VH and VL contacts on a YafQ family toxin, swap by swap

The landmark of this site is a cysteine in a helix, with leucines and glutamates for neighbours. The target is a type II toxin-antitoxin system YafQ family toxin from Prevotellaceae, and the binder is an antibody Fv made of VH and VL. Structures and binding changes alike come from a prediction model, not from the lab. Numbering runs sequentially along each chain, not by an antibody scheme.

Target sequence: MELKVTTQFKKDLKRYKHHVNLMNSLEIVLCRLQEEGEVAPEYLPHPLRGDYKDCMECHVMDDFLLIWFDKSEPVIKLLRLGSHAELFGKGKKK

Starting VH and VL: VH: EVQLVESGPGLVQPSQSLSITCTVSGFSLTSNDVHWVRQSPGKGLEWLGVIKSLGNTHYNAAFISRLSITKDNSKSQVFFKMNSLQPNDTAVYYCDRMPTPYIPQGYWGQGTLVTVSA VL: DVLMTQSPLSLPVSLGDQASISCRSSQTSDLREFFSYLEWYLQKPGQSPKLLIYKESNRSYGVPDRFSGSGSGTDFTLKISRVEAEDLGVYYCFQKLLRSHTFGGGTKLEIK

Predicted starting complex, target first:
Amino acid sequence: MELKVTTQFKKDLKRYKHHVNLMNSLEIVLCRLQEEGEVAPEYLPHPLRGDYKDCMECHVMDDFLLIWFDKSEPVIKLLRLGSHAELFGKGKKK
Amino acid sequence: EVQLVESGPGLVQPSQSLSITCTVSGFSLTSNDVHWVRQSPGKGLEWLGVIKSLGNTHYNAAFISRLSITKDNSKSQVFFKMNSLQPNDTAVYYCDRMPTPYIPQGYWGQGTLVTVSA
Amino acid sequence: DVLMTQSPLSLPVSLGDQASISCRSSQTSDLREFFSYLEWYLQKPGQSPKLLIYKESNRSYGVPDRFSGSGSGTDFTLKISRVEAEDLGVYYCFQKLLRSHTFGGGTKLEIK
Repeated sequence: MELKVTTQFKKDLKRYKHHVNLMNSLEIVLCRLQEEGEVAPEYLPHPLRGDYKDCMECHVMDDFLLIWFDKSEPVIKLLRLGSHAELFGKGKKK
Repeated sequence: EVQLVESGPGLVQPSQSLSITCTVSGFSLTSNDVHWVRQSPGKGLEWLGVIKSLGNTHYNAAFISRLSITKDNSKSQVFFKMNSLQPNDTAVYYCDRMPTPYIPQGYWGQGTLVTVSA
Repeated sequence: DVLMTQSPLSLPVSLGDQASISCRSSQTSDLREFFSYLEWYLQKPGQSPKLLIYKESNRSYGVPDRFSGSGSGTDFTLKISRVEAEDLGVYYCFQKLLRSHTFGGGTKLEIK
């Protein structure tokens, strides 16, 4: 699988690039996603609904989520990295 | 003092498996990664794979179907196994500890020559 | 399938000369800014490779300050300001990015 990123994902990475534990865990997740097209079960991968139809989500660590679109074989598009509140909850702006 | 010592068979017959043991001293396998690299006249240095301190592994895609790296933390040993050897797998095989943010030094074993007879 | 192209393949010098060795990566991943590391190694005859530079520009312990590394992304350079006899051997670059770990083909630094 080939990993591609969106402009927003690059912004998310820049926000968290100094969060060492998150970036280490994210590296493990991305390595397997690139090689196998999936993440390990311990990261709790699952499909999303609604605005993220055809997207997958996993828990990278703590409250941090990775969202990707995988319906474009052989490409996986990385969409978002952030806390649950930032991506879905109170942290969002209207 | 940090040391890594490779111990291998020297000669392997075609299509058979290679097993090499890397014995380390001066550092713990529970806090350090160990990499495997080989060197051949035709291809130079090739990175083969790594076993991370937590026990997870990454392999070079060209070798992933026939390579397995494991370890025993209490014995300070890392085990390298590669299946289906062919003559072009003849090389010097190294285990090494590459630098990290906390340990900015790299250490290589002396290497072990593995010859696959033609 | 990432290639590290090292140039030159052979670099004849006189002692005291400045030497410059380059590596170029074919890596195109958008993730390289965040997950890439580059190292430089020297292999003297009959010895294992030894680390000179880690993370593009940091000298390993005991490496003289005449060695300097620079570059980022796809283009990297090792410079030796004044070559000494102990500097002769084969130099390798090594890029680590996720699962893409690749050595360069080597540069032999030798006396004219």

On the target, the cysteine is C31. In the starting model, H58 of VH and L98 and R99 of VL all reach it, and R99 also pairs with the target's E35. The first light-chain loop, CDR-L1, does much of the rest: F35 sits against M23, L26, E27 and L30, F34 against L13 and K14, L31 against L3, V5 and L78, and D30 against V5. Each design below changes the parent sequence, meaning the best one so far.

The first design makes two swaps in CDR-L1 of VL: F to N at position 34 and F to G at position 35. F34 covers the target's L13 and K14, while F35 fills the space between M23, L26, E27 and L30. Judged against the parent sequence, the pair is predicted to confer much diminished binding. The model no longer places either residue reliably on the target. Probably the loss of two large aromatic side chains leaves a greasy surface uncovered. The parent stays as it was.

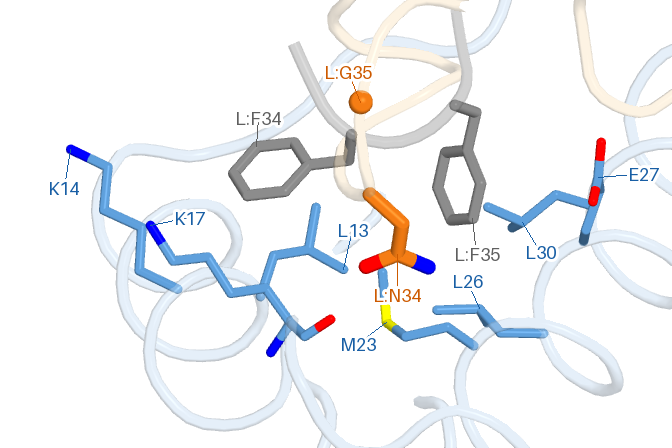
VL F34N and F35G laid onto the parent's pose, old side chains gray and new ones orange, with target residues including L13, K14, M23, L26 and L30 in blue. Here and below, any dashes link polar atoms that lie close in one sampled model; the description keeps to bonds found in a majority of the models.

Next, the same two VL positions change again: F to W at position 34 and F to N at position 35. The old contacts are those just described. The double mutant should, by prediction, bind the target far less avidly than the parent sequence. Again there is no dependable placement for the new side chains. W34 is still aromatic, so the polar N35 facing M23, L26 and L30 is a likely culprit, though the pair doesn't separate the two. The parent is kept.

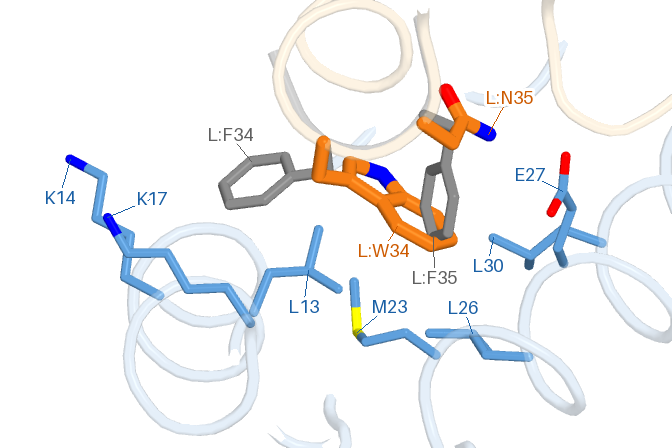
VL F34W and F35N laid onto the parent's pose, near L13, K14, M23, L26, E27 and L30 of the target.

Another VL design combines D to E at position 30, in CDR-L1, with L to F at position 38. D30 rests on the target's V5; L38 has no steady target contact. In the model, this variant engages the target more strongly than the parent did. E30 now touches K4 and V5, forms a salt bridge with K4, and its side chain hydrogen-bonds to the backbone of V5. F38 still touches nothing on the target. The longer acid plausibly reaches the lysine better, but F38 may contribute too. Elsewhere, Y102 of VH gains a hydrogen bond to the backbone of K17, and R99 of VL trades its salt bridge with E35 for a hydrogen bond to Q34. This design becomes the parent sequence.

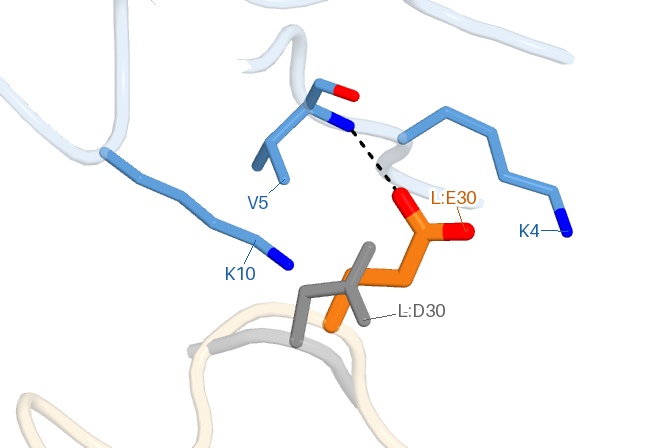
VL D30E, with K4, V5 and K10 of the target.

In CDR-H2 of VH, the next swap is S to V at position 53, alone. S53 only grazes the target's N24. Basically, this swap pushes predicted binding upward. V53 grazes N24 just as S53 did, so the contacts don't explain the gain. It is carried forward all the same.

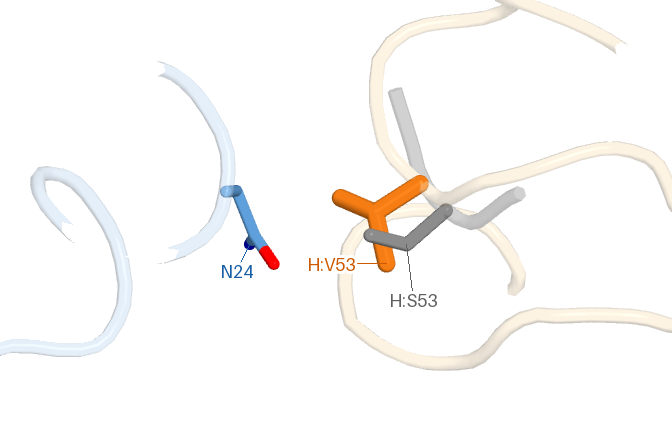
VH S53V, with N24 of the target.

Two swaps then arrive on different chains: N to F at position 56 of VH and L to N at position 98 of VL. N56 lies against the target's I28, and L98 against L30 and C31. Bottom line on the pair: much poorer predicted binding. Neither new residue gets a trustworthy position. N98 puts a polar group where a greasy one met L30 and C31, which may be the trouble, but the bulk of F56 could equally matter. The parent is unchanged.

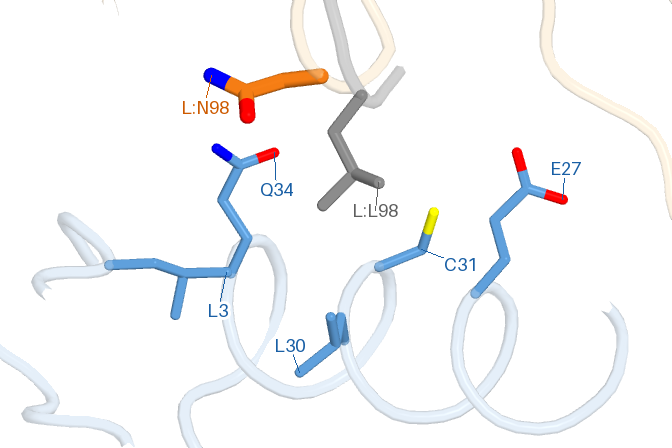
VL L98N laid onto the parent's pose, with L3, E27, L30, C31 and Q34 of the target.

The following design stays in VL, with F to R at position 35 and R to H at position 99. F35 still sits among M23, L26, E27 and L30. R99 touches C31, Q34 and E35 and hydrogen-bonds to Q34. In this variant, predicted recognition of the target is far poorer, and the modelled interface is lost at both positions. A charged R35 beside M23, L26 and L30 is a reasonable suspect, even with E27 close by, but H99 changes at the same time. The parent stands.

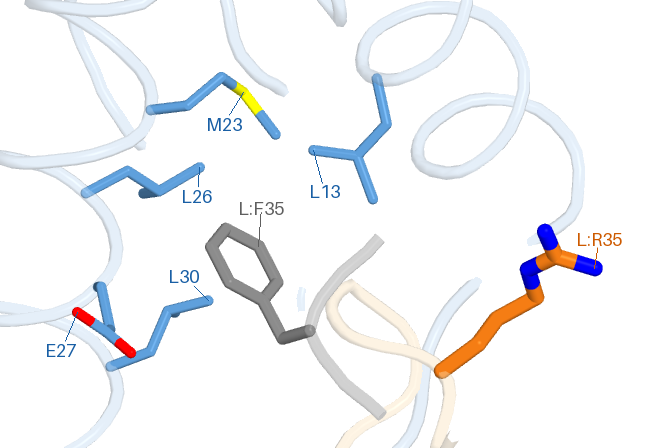
VL F35R laid onto the parent's pose, with L13, M23, L26, E27 and L30 of the target.

R99 of VL changes once more, this time R to K, together with P to Y at position 104 in CDR-H3 of VH. R99 has the contacts just given, and P104 has none that hold. Judged against the parent sequence, the pair confers no real change in predicted binding. K99 keeps C31 and forms a salt bridge with E35, while the hydrogen bond to Q34 goes; Y104 still touches nothing. The retained positive charge near E35 probably helps K stand in for R. The parent is not replaced.

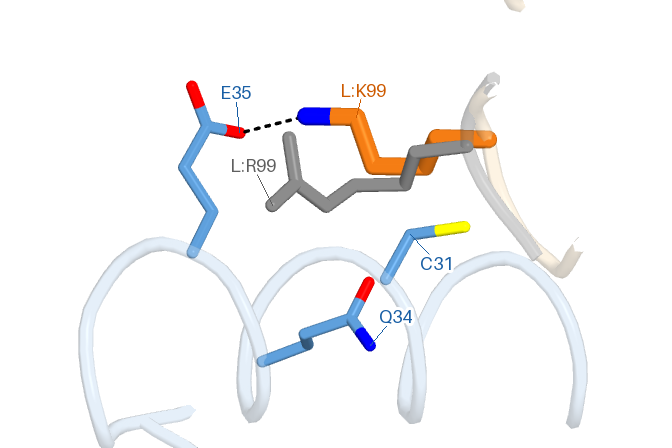
VL R99K, with C31, Q34 and E35 of the target.

Two VL residues without steady target contacts come next: E to V at position 56 in CDR-L2, and S to T at position 100 in CDR-L3. The double mutant should, by prediction, bind the target far less avidly than the parent sequence. Neither new residue touches the target either. Nearby, L31 swaps L30 for V5, and F34 gives up K17 and M23 while picking up K10. Those shifts look too modest to account for so large a drop, so the cause stays open. The parent remains.

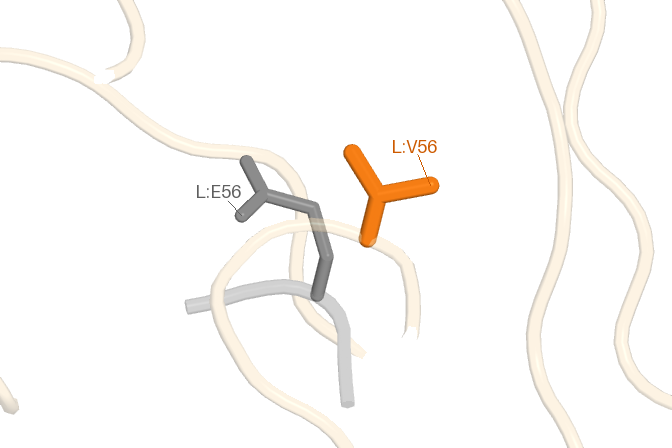
VL E56V, with no target residue close enough to be drawn.

The next design pairs Y to F at position 102 of VH with F to L at position 34 of VL. Y102 touches K17 and H18, and its side chain hydrogen-bonds to the backbone of K17. F34 now covers L13, K14, K17 and M23. The variant engages the target less strongly than the parent did, according to the model. F102 keeps both neighbours but has no hydroxyl for the hydrogen bond. L34 keeps only L13, and F35 beside it loses M23, L26 and E27. The smaller, non-aromatic L34 probably covers less surface, though the lost hydrogen bond may share the blame. The parent is kept.

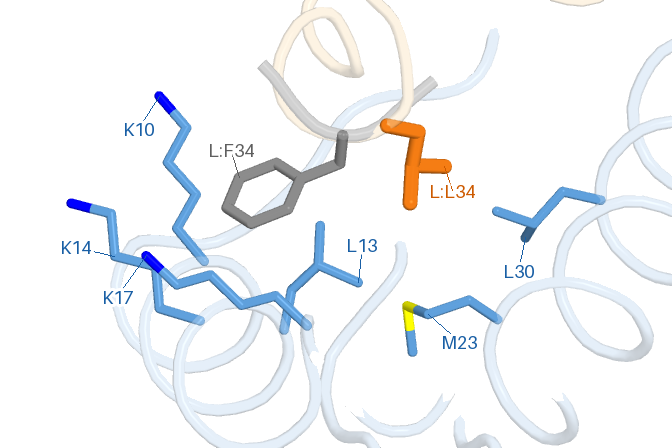
VL F34L, with K10, L13, K14, K17, M23 and L30 of the target.

VL positions 35 and 99 change together again, now F to M and R to Y. F35 has its usual four neighbours, and R99 touches C31, Q34 and E35. Basically, this pair pushes predicted binding sharply downward, with neither side chain settling on the target. M35 is greasy but not aromatic, and Y99 lacks the positive charge that could answer E35. Either change might be responsible. The parent stays.

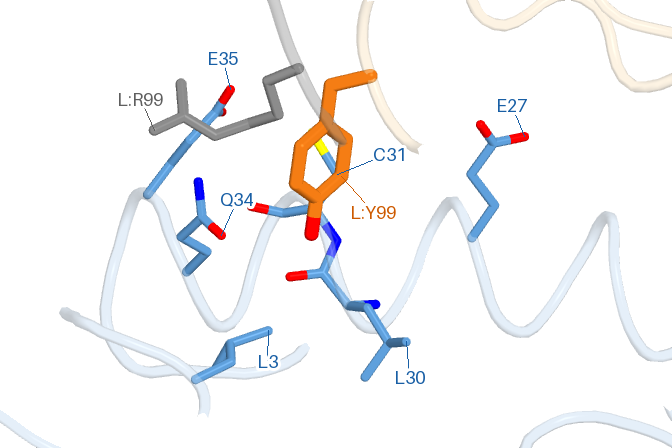
VL R99Y, with L3, E27, L30, C31, Q34 and E35 of the target.

In CDR-H3 of VH, two prolines are replaced: P to L at position 101 and P to N at position 104. Neither proline has a steady contact with the target. Bottom line on the pair: improved predicted binding. L101 now lies against K17, while N104 still reaches nothing. L101 may gain by covering the greasy part of the lysine side chain, but the two swaps aren't tested apart. This design becomes the parent sequence.

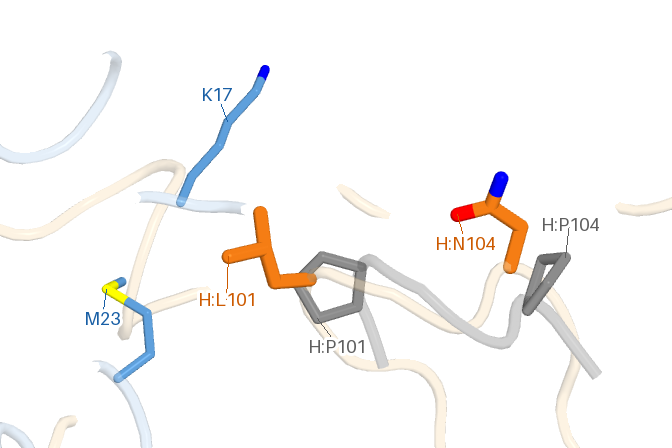
VH P101L and P104N, with K17 and M23 of the target.

A single swap follows in the same VH loop, G to S at position 106. G106 has no steady target contact. In this variant, predicted recognition of the target is intact, about level with the parent. S106 makes no contact either. The model does drop the salt bridge between E30 of VL and the target's K4, which suggests that this bridge isn't essential to the prediction. The parent is unchanged.

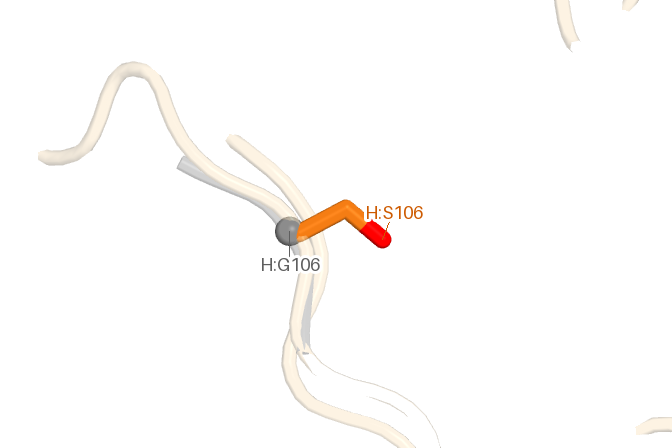
VH G106S, with no target residue close enough to be drawn.

Then come S to D at position 31 in CDR-H1 of VH and E to P at position 33 in CDR-L1 of VL, both lacking steady target contacts. Judged against the parent sequence, they confer essentially no change in predicted binding. The new residues touch nothing. N56 and H58 of VH each gain a hydrogen bond to E27, and E30 of VL loses its salt bridge with K4, so gains and losses may roughly cancel. The parent carries on.

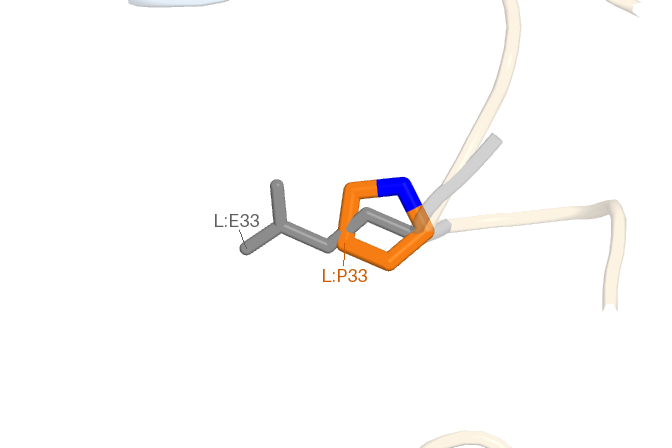
VL E33P, with no target residue close enough to be drawn.

S to D at position 31 of VH returns, now with T to K at position 57 in CDR-H2. Neither original residue has a steady contact. This mutant should bind the target about as the parent does, by prediction. D31 and K57 stay clear of the target too, which fits the flat result. The parent is kept.

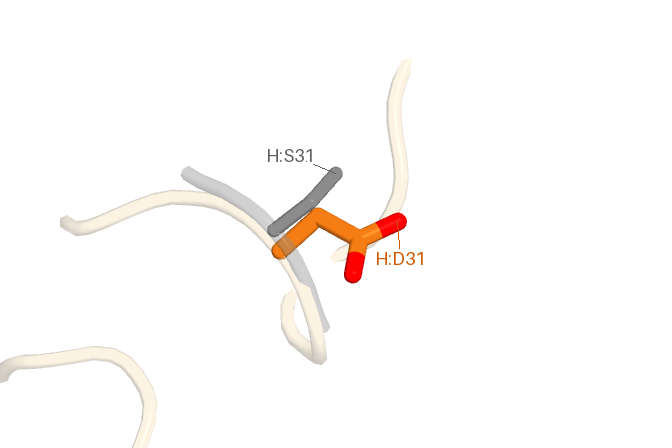
VH S31D, with no target residue close enough to be drawn.

The next pair is L to W at position 54 of VH and F to T at position 35 of VL. L54 rests on N24 and I28, and F35 on M23, L26, E27 and L30. In the model, the variant engages the target far less strongly than the parent did. Neither replacement finds a reliable place. T35 is small and partly polar, so it probably cannot fill the space F35 does, but W54 could also be a poor fit. The parent stands.

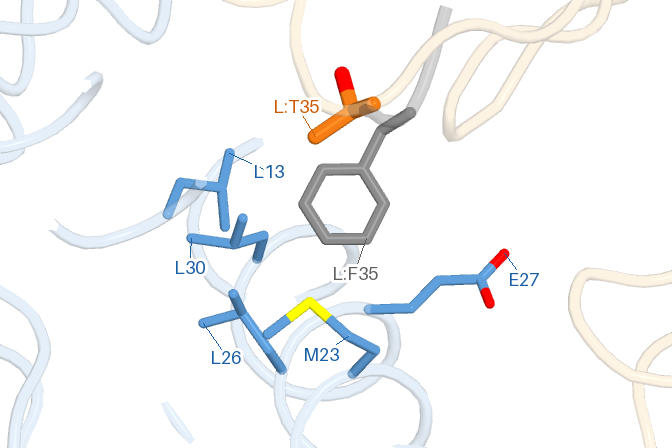
VL F35T, with L13, M23, L26, E27 and L30 of the target.

L to I at position 101 of VH is joined by L to Y at position 31 of VL. L101 lies against K17, and L31 touches V5 and L30. Basically, the pair pushes predicted binding steeply downward, and both contacts dissolve. I is close to L in size and greasiness, so the bulkier, more polar Y31 is the likelier problem, though not a proven one. The parent remains.

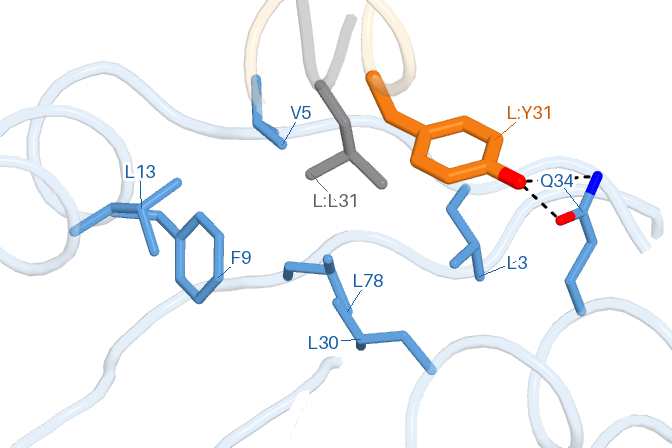
VL L31Y, with V5, F9, L13, L30 and L78 among the target residues shown.

Two more VH swaps are H to N at position 58 and Q to D at position 105. H58 rests on C31, while Q105 has no steady contact. Bottom line on the pair: predicted binding essentially unaffected. N58 only brushes C31, and D105 touches nothing. R99 of VL exchanges its hydrogen bond to Q34 for a salt bridge with E35, which may offset the weaker contact at 58. The parent is not replaced.

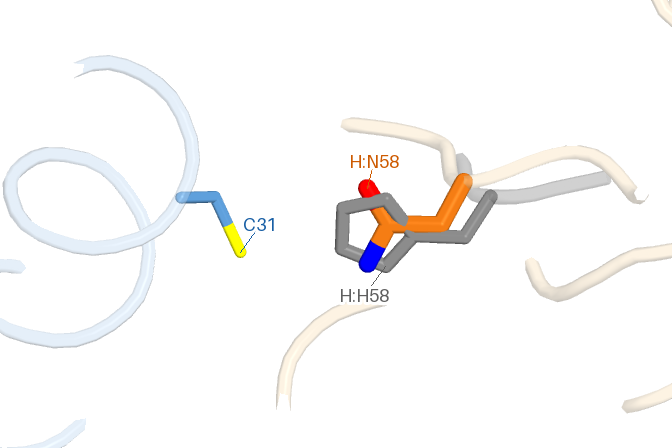
VH H58N, with C31 of the target.

The best design overall is therefore the one carrying D30E and L38F in VL, and S53V, P101L and P104N in VH. It is predicted to bind far better than the start.

Final VH and VL: VH: EVQLVESGPGLVQPSQSLSITCTVSGFSLTSNDVHWVRQSPGKGLEWLGVIKVLGNTHYNAAFISRLSITKDNSKSQVFFKMNSLQPNDTAVYYCDRMPTLYINQGYWGQGTLVTVSA VL: DVLMTQSPLSLPVSLGDQASISCRSSQTSELREFFSYFEWYLQKPGQSPKLLIYKESNRSYGVPDRFSGSGSGTDFTLKISRVEAEDLGVYYCFQKLLRSHTFGGGTKLEIK

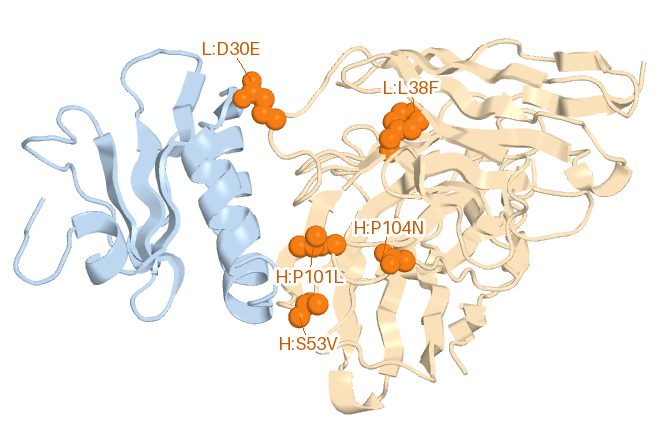
The whole final complex, target pale blue and binder pale orange, with the side chains that differ from the start as orange spheres.

The predictions favor a greasy, largely aromatic core from VL. Position 35 wants F against M23, L26, E27 and L30: G, N, R, M and T all come out far worse, though always beside a second swap. F also looks best at 34, over L13, K14, K17 and M23. L suits 31 and 98, and the polar or bulkier replacements tried there, again in pairs, fare badly.

Around that core, charge helps. Position 99 of VL favors R or K near E35 and Q34, while H and Y appear only in failing pairs. E at VL position 30 can reach K4 and V5, but its salt bridge seems dispensable.

From VH, the model favors L54 on N24 and I28, Y102 on K17, L101 on K17, and V53 for reasons the contacts don't show. K52 adds a salt bridge with E27 in the final model. Position 58 accepts H or N beside C31, and VH positions 31, 57, 105 and 106 look tolerant. Above all, avoid putting small, polar or charged residues at VL position 35, and be wary of changing VL positions 56 and 100 together, even though neither touches the target.